# Mutating a minibinder against an EamA domain protein

The target was an EamA domain-containing protein from Aspergillus, possibly a single domain of it. Its site was largely helical and hydrophobic, with polar side chains and loops alongside.

Target sequence: MPQITQYLFTLQSLPLLGSGVYTLLFPASAAQSPYFPLRGVSAGTIQAMSLSSLTLGTFYAIAAYQNNIPLMVATVPTRLLAAVVFYRTGEAAWRKVAPFEAVMGVVTALGVWFGR

Starting binder, 71 residues: QFPSFSPSQWRRVAKALVLLLLQRIYPFIIARKARKAAAGDDEDAEEELEELLEIQARMNFETLSLVFDSQ

Backbone model:
Amino acid sequence: MPQITQYLFTLQSLPLLGSGVYTLLFPASAAQSPYFPLRGVSAGTIQAMSLSSLTLGTFYAIAAYQNNIPLMVATVPTRLLAAVVFYRTGEAAWRKVAPFEAVMGVVTALGVWFGR
Amino acid sequence: QFPSFSPSQWRRVAKALVLLLLQRIYPFIIARKARKAAAGDDEDAEEELEELLEIQARMNFETLSLVFDSQ
């Protein structure tokens, strides 16, 4: 049961760490991407935001290593609430992020539910 | 036997929920403020952006401290 949850959170940590490294090393490329809602954002600001992505990825990886069920469960409502916030925003770039966050939140909730 | 809820466990979970929610929303707030600063629509936007970045750095530290302290 915890093994499924550990694998799920380890898997989620990889894109967070990868995108964080990418935006840290190549902020100008990230600013040009249609898939990142970072148009008009300076390279220095993008690099500062990449540290948040690295922090979150590190959090997921360590929580998975510890098999810390309470912290892992806490990530489900935060992800779903963030999806709602992004969906209600008036900015089209951030509204496009909402479906991805919702899908990942549901996948995480199903993993926790069936892996219990 | 009804499981007891430790006050320290409740504080840890509540703190995690708040920090993780803010960590997911803050990039949106920062990106929006940065675009306003670049557009010149809000003359206070650059100063507010620097304050937001300082708060984000503190949240990053708190988030890592939370998971390391749970060992």

Every structure and outcome here was computed, and none was measured. Each step mutated the parent, the best binder up to that point.

## Step 1: phenylalanine 5 to tryptophan, phenylalanine 28 to methionine

Predicted affinity after these mutations stood above the parent's, so both were kept. Binder loop residue 5, previously without a steady contact, now rested on target Pro70 and Val73. In helix 1, Met28 exchanged target Thr89 and Glu91 for Phe86 while retaining Trp94. Either new hydrophobic contact could have helped.

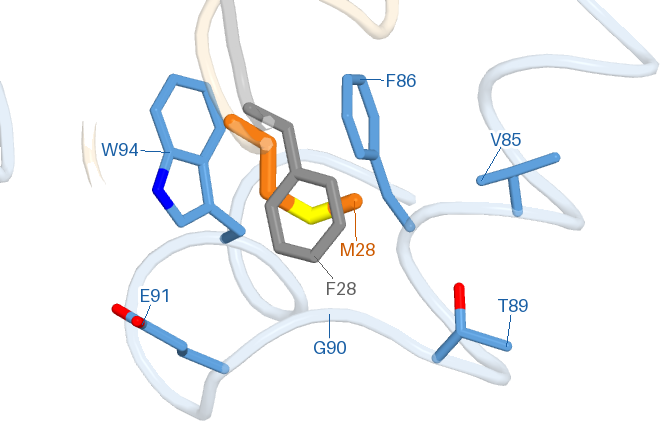
Phenylalanine 28 to methionine near target Phe86 and Trp94, with the old side chain gray, the new one orange and target residues blue. Throughout, dashed lines are the polar contacts of just the one model drawn; some don't hold up in repeat predictions, and the text doesn't count them.

## Step 2: leucine 17 to valine, alanine 34 to aspartate, asparagine 60 to serine

This variant was expected to surpass the parent in binding, and it became the new parent. In helix 1, Val17 exchanged target Thr78 for Ala74, while Asp34 added hydrogen bonds to target Ser42 and Thr45 that alanine's methyl could not make. Ser60, in helix 2, hydrogen-bonded to target Thr55. Pairing with these hydroxyls plausibly contributed.

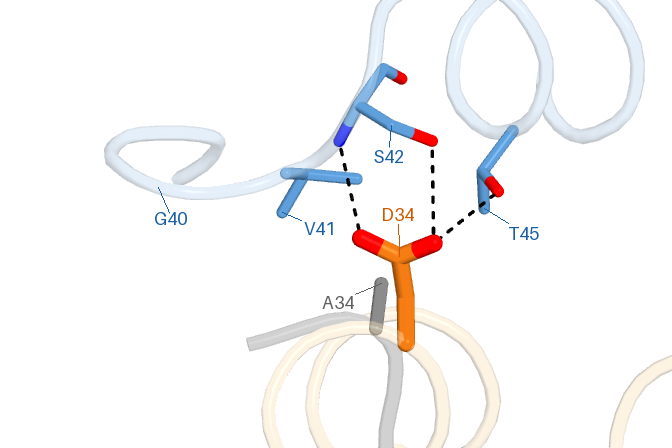
Alanine 34 to aspartate beside target Val41, Ser42 and Thr45.

## Step 3: leucine 21 to phenylalanine, proline 27 to tyrosine, arginine 32 to tyrosine

With these helix 1 mutations, modelled binding went down. Phe21 shifted from target Ala82 to Val85, and Tyr27 reached target Leu38, Met49 and Ser52. Tyr32, however, lacked arginine's salt bridge to target Glu91 and hydrogen bond to the Thr89 backbone. The added aromatic packing apparently did not compensate.

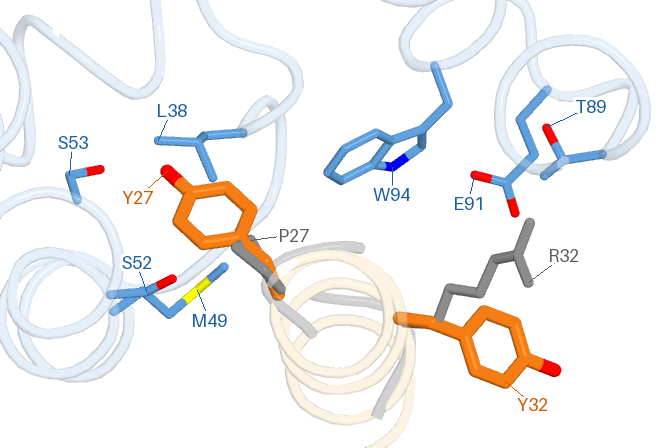
Proline 27 to tyrosine and arginine 32 to tyrosine, with target Met49, Thr89, Glu91 and Trp94.

## Step 4: leucine 64 to isoleucine, glutamine 71 to asparagine

Computed affinity stood about level with the parent's, and neither mutation was kept. In helix 2, Ile64 lay against target Thr55 and Thr58, as leucine had. The shorter Asn71, at the binder's end, lost contact with target Gln66.

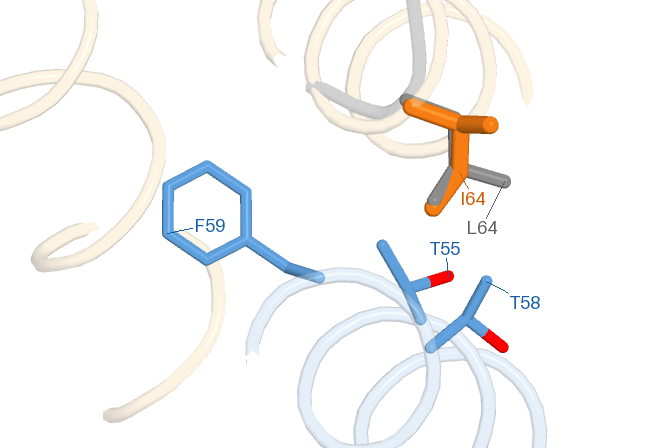
Leucine 64 to isoleucine beside target Thr55, Thr58 and Phe59.

## Step 5: arginine 12 to tryptophan, leucine 21 to tryptophan

The variant was expected to fall short of the parent in binding. In helix 1, Trp12 settled on target Leu71, which arginine had only grazed. Trp21 extended beyond target Leu81 and Ala82 to Thr78 and Val85. Binder Gln9 and Ile25 lost contacts, so the bulk may have disturbed nearby packing.

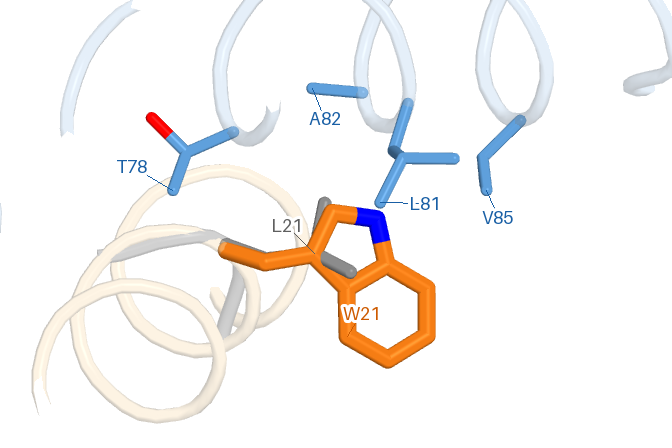
Leucine 21 to tryptophan among target Thr78, Leu81, Ala82 and Val85.

## Step 6: tyrosine 26 to leucine, leucine 64 to isoleucine

Predicted binding went up, and both mutations were carried forward. Residue 26, in helix 1, had no steady target contact before or after, and Ile64 still met target Thr55 and Thr58. The contacts did not explain the gain.

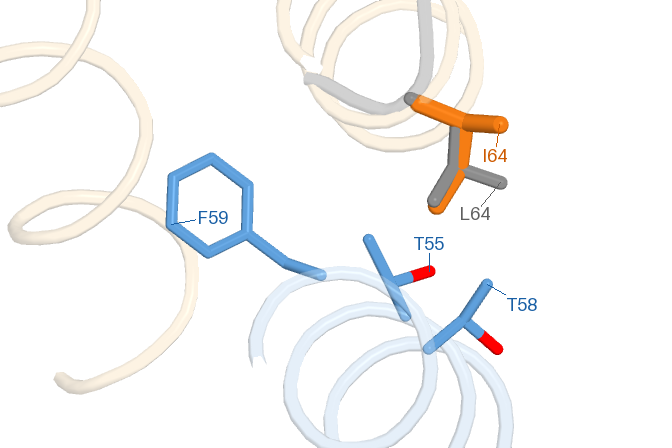
Leucine 64 to isoleucine with target Thr55, Thr58 and Phe59.

## Step 7: alanine 16 to serine, glutamine 23 to asparagine, arginine 35 to glutamate, leucine 66 to glutamate

Modelled affinity stood roughly level with the parent's, which was retained. Binder residues 16 and 66 remained peripheral, and Asn23 kept target Ser52 and Leu56 but lost Thr55. Reversing the charge at helix 1 residue 35 removed its bonds to target Glu91 and the Arg39 backbone. Binder Arg32 also lost its salt bridge, suggesting that these charge pairs were dispensable here.

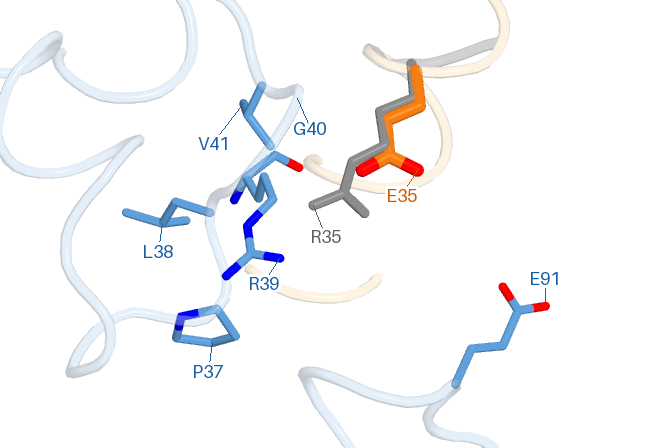
Arginine 35 to glutamate near target Arg39, Val41 and Glu91.

## Step 8: arginine 12 to asparagine, leucine 21 to tryptophan

The variant was expected to roughly equal the parent in binding and was not kept. Asn12 loosened the contact with target Leu71, while Trp21 again added target Thr78 and Val85. Step 5's decline may therefore have involved Trp12, although the parents differed.

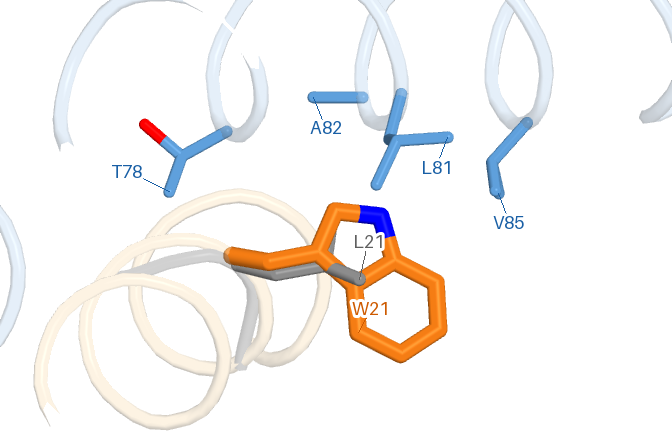
Leucine 21 to tryptophan facing target Thr78, Leu81, Ala82 and Val85.

## Step 9: methionine 28 to proline, phenylalanine 68 to leucine

Computed binding went down. Pro28 retained target Phe86 and Trp94 but lost Thr89, and Leu68, in helix 2, still touched target Ile62. A proline next to binder Pro27 may have distorted helix 1, since Ile25 and Pro27 also lost contacts.

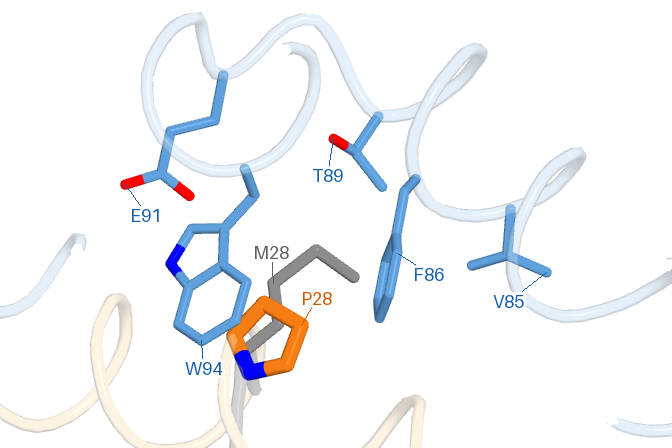
Methionine 28 to proline near target Phe86, Thr89 and Trp94.

## Step 10: proline 27 to glycine, isoleucine 64 to valine, phenylalanine 68 to tyrosine

Predicted affinity stood far below the parent's. Gly27 lost target Ser52, the shorter Val64 lost target Thr55, and the more polar Tyr68 left target Ile62. Thinner packing along both helices was a likely cause.

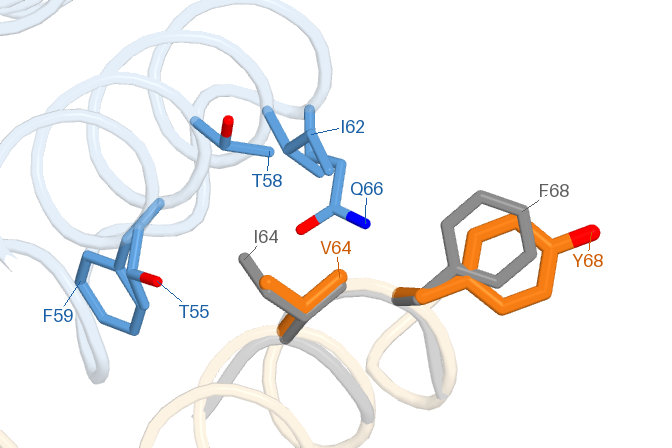
Isoleucine 64 to valine and phenylalanine 68 to tyrosine, with target Thr55, Thr58, Ile62 and Gln66.

## Step 11: glutamine 9 to histidine, arginine 32 to aspartate

The variant was expected to fall far short of the parent in binding. In helix 1, His9 preserved the contact with target Pro70, but Asp32 lost arginine's hold on target Thr89 and Glu91. Because step 7 had tolerated losing the salt bridge, repulsion from Glu91 or the missing Thr89 backbone bond seemed likelier explanations.

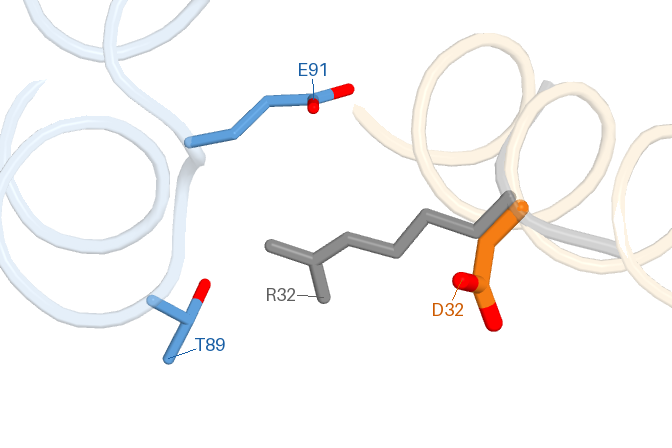
Arginine 32 to aspartate near target Thr89 and Glu91.

## Step 12: serine 8 to glutamate, arginine 12 to alanine, glutamine 23 to leucine, serine 65 to glutamine

Modelled binding went up, making this variant the parent. Binder residues 8 and 65 stayed off the interface, and Ala12 only skimmed target Leu71. In helix 1, Leu23 kept target Thr55 and Leu56 and now nestled against Ser52, with a backbone hydrogen bond to it. Nonpolar packing may have suited this spot better than glutamine's amide.

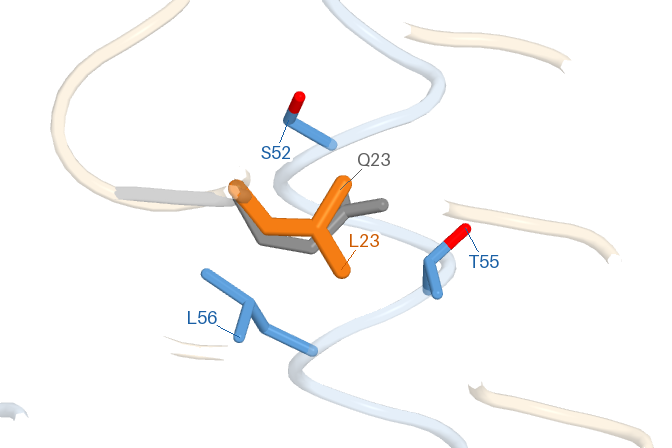
Glutamine 23 to leucine against target Ser52, Thr55 and Leu56.

## Step 13: tryptophan 5 to threonine, valine 17 to tyrosine, methionine 28 to isoleucine, leucine 49 to threonine

Computed affinity stood far below the parent's. Thr5 largely gave up target Pro70 and Val73, and the bulky Tyr17 moved from target Ala74 to Pro77 and Thr78. Ile28 kept its aromatic partners and added target Thr89, while binder residue 49 remained marginal. The changes at 5 and 17 looked the likelier causes.

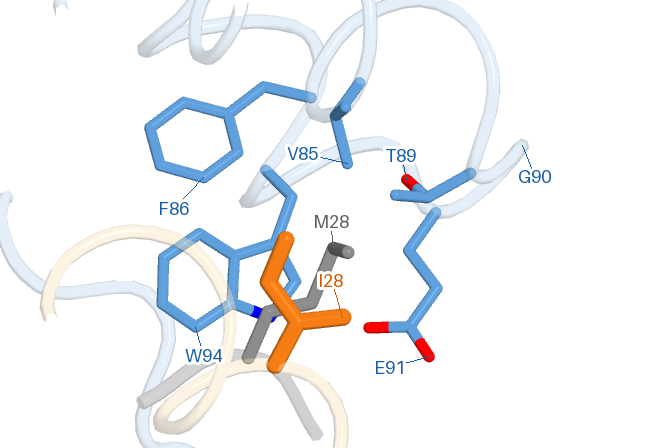
Methionine 28 to isoleucine beside target Phe86, Thr89 and Trp94.

## Step 14: leucine 23 to alanine, proline 27 to serine, leucine 49 to methionine, phenylalanine 68 to aspartate

The variant was expected to bind far more weakly than the parent. Ala23 lost target Thr55 and Leu56, Ser27 only brushed target Ser52 and Trp94, and Asp68 left target Ile62. Met49 stayed peripheral, but binder Arg24 lost its hydrogen bond to target Tyr60. Removing so much nonpolar surface probably loosened the interface.

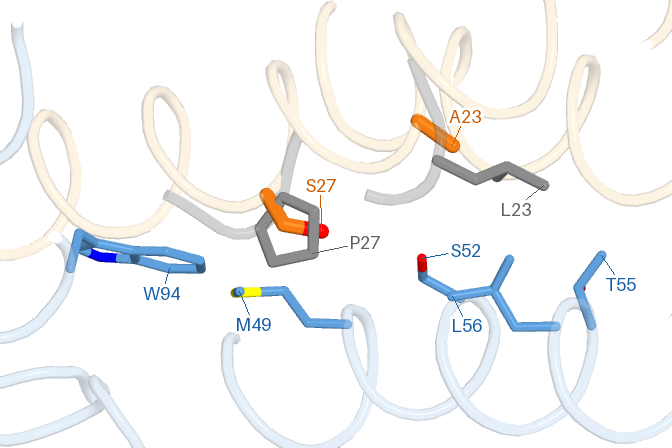
Leucine 23 to alanine and proline 27 to serine, with target Ser52, Thr55, Leu56 and Trp94.

## Step 15: valine 13 to alanine, aspartate 34 to serine, glutamine 71 to asparagine

Predicted binding went down sharply. In helix 1, Ala13 no longer reached target Ala74, and Ser34 kept its bond to the target Ser42 backbone but lost the Ser42 and Thr45 hydroxyls. Asn71 again lost target Gln66, which step 4 had tolerated, so suspicion fell on the other two mutations.

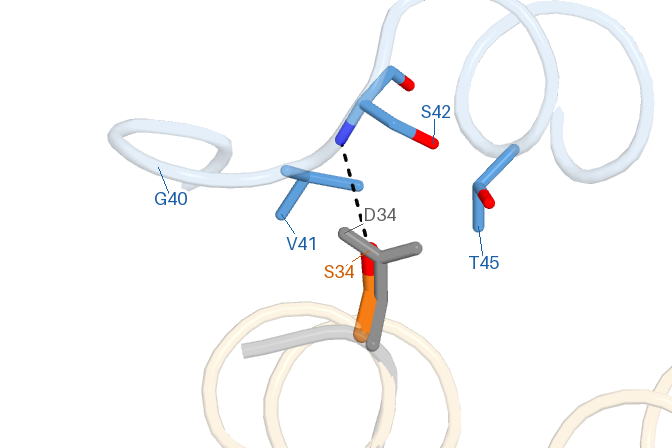
Aspartate 34 to serine beside target Val41, Ser42 and Thr45.

## Step 16: alanine 12 to leucine, leucine 20 to alanine, methionine 28 to glutamate, valine 67 to alanine

Modelled affinity stood far below the parent's. Leu12 gained packing on target Leu71, but Ala20 lost target Phe59 and Thr75, and Ala67, in helix 2, lost Leu71. Glu28 traded target Phe86 for a hydrogen bond to Thr89. The lost hydrophobic contacts probably outweighed the gains.

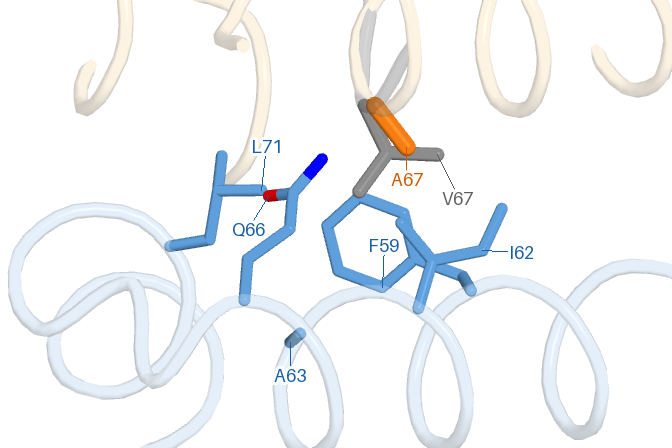
Valine 67 to alanine near target Phe59, Ile62 and Leu71.

## The best design

The best design came from step 12 and also carried the mutations of steps 1, 2 and 6. It was predicted to bind far better than the starting binder, with a confidently modelled interface.

Final sequence: QFPSWSPEQWRAVAKAVVLLLLLRILPMIIARKDRKAAAGDDEDAEEELEELLEIQARMSFETIQLVFDSQ

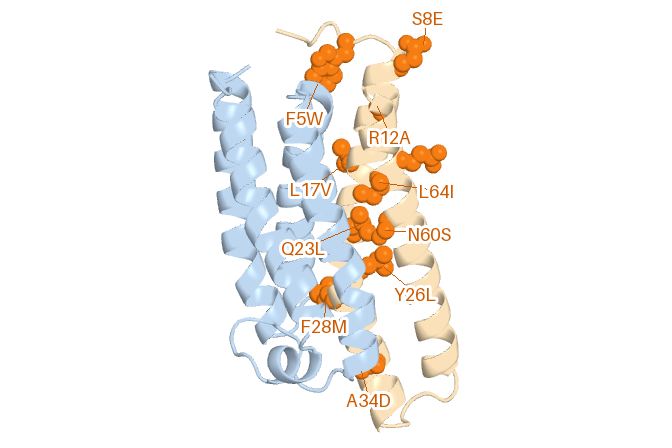
The final complex, with the target pale blue, the binder pale orange and side chains that differ from the start as orange spheres.

## What the predictions favored

Because mutations came in groups, preferences at single positions remained inferences. The predictions favored nonpolar binder side chains along the target's helices: Trp5, Val13 and Val17 around Pro70 to Ala74, Leu20 and Val67 on Phe59, Leu23 on Leu56, Met28 on Phe86 and Trp94, Ile64 on Thr55 and Thr58, and Phe68 on Ile62.

They also favored matched polar groups: binder Asp34 with target Ser42 and Thr45, Ser60 with Thr55, and Arg32 with Thr89 and Glu91. Binder Arg24, never mutated, paired with target Tyr60 and Glu101.

The computed results argued against shrinking the hydrophobic anchors or making them charged, replacing binder Pro27 or Arg32, and placing proline at 28. Larger aromatics at binder position 21 brought no predicted benefit in the combinations tried.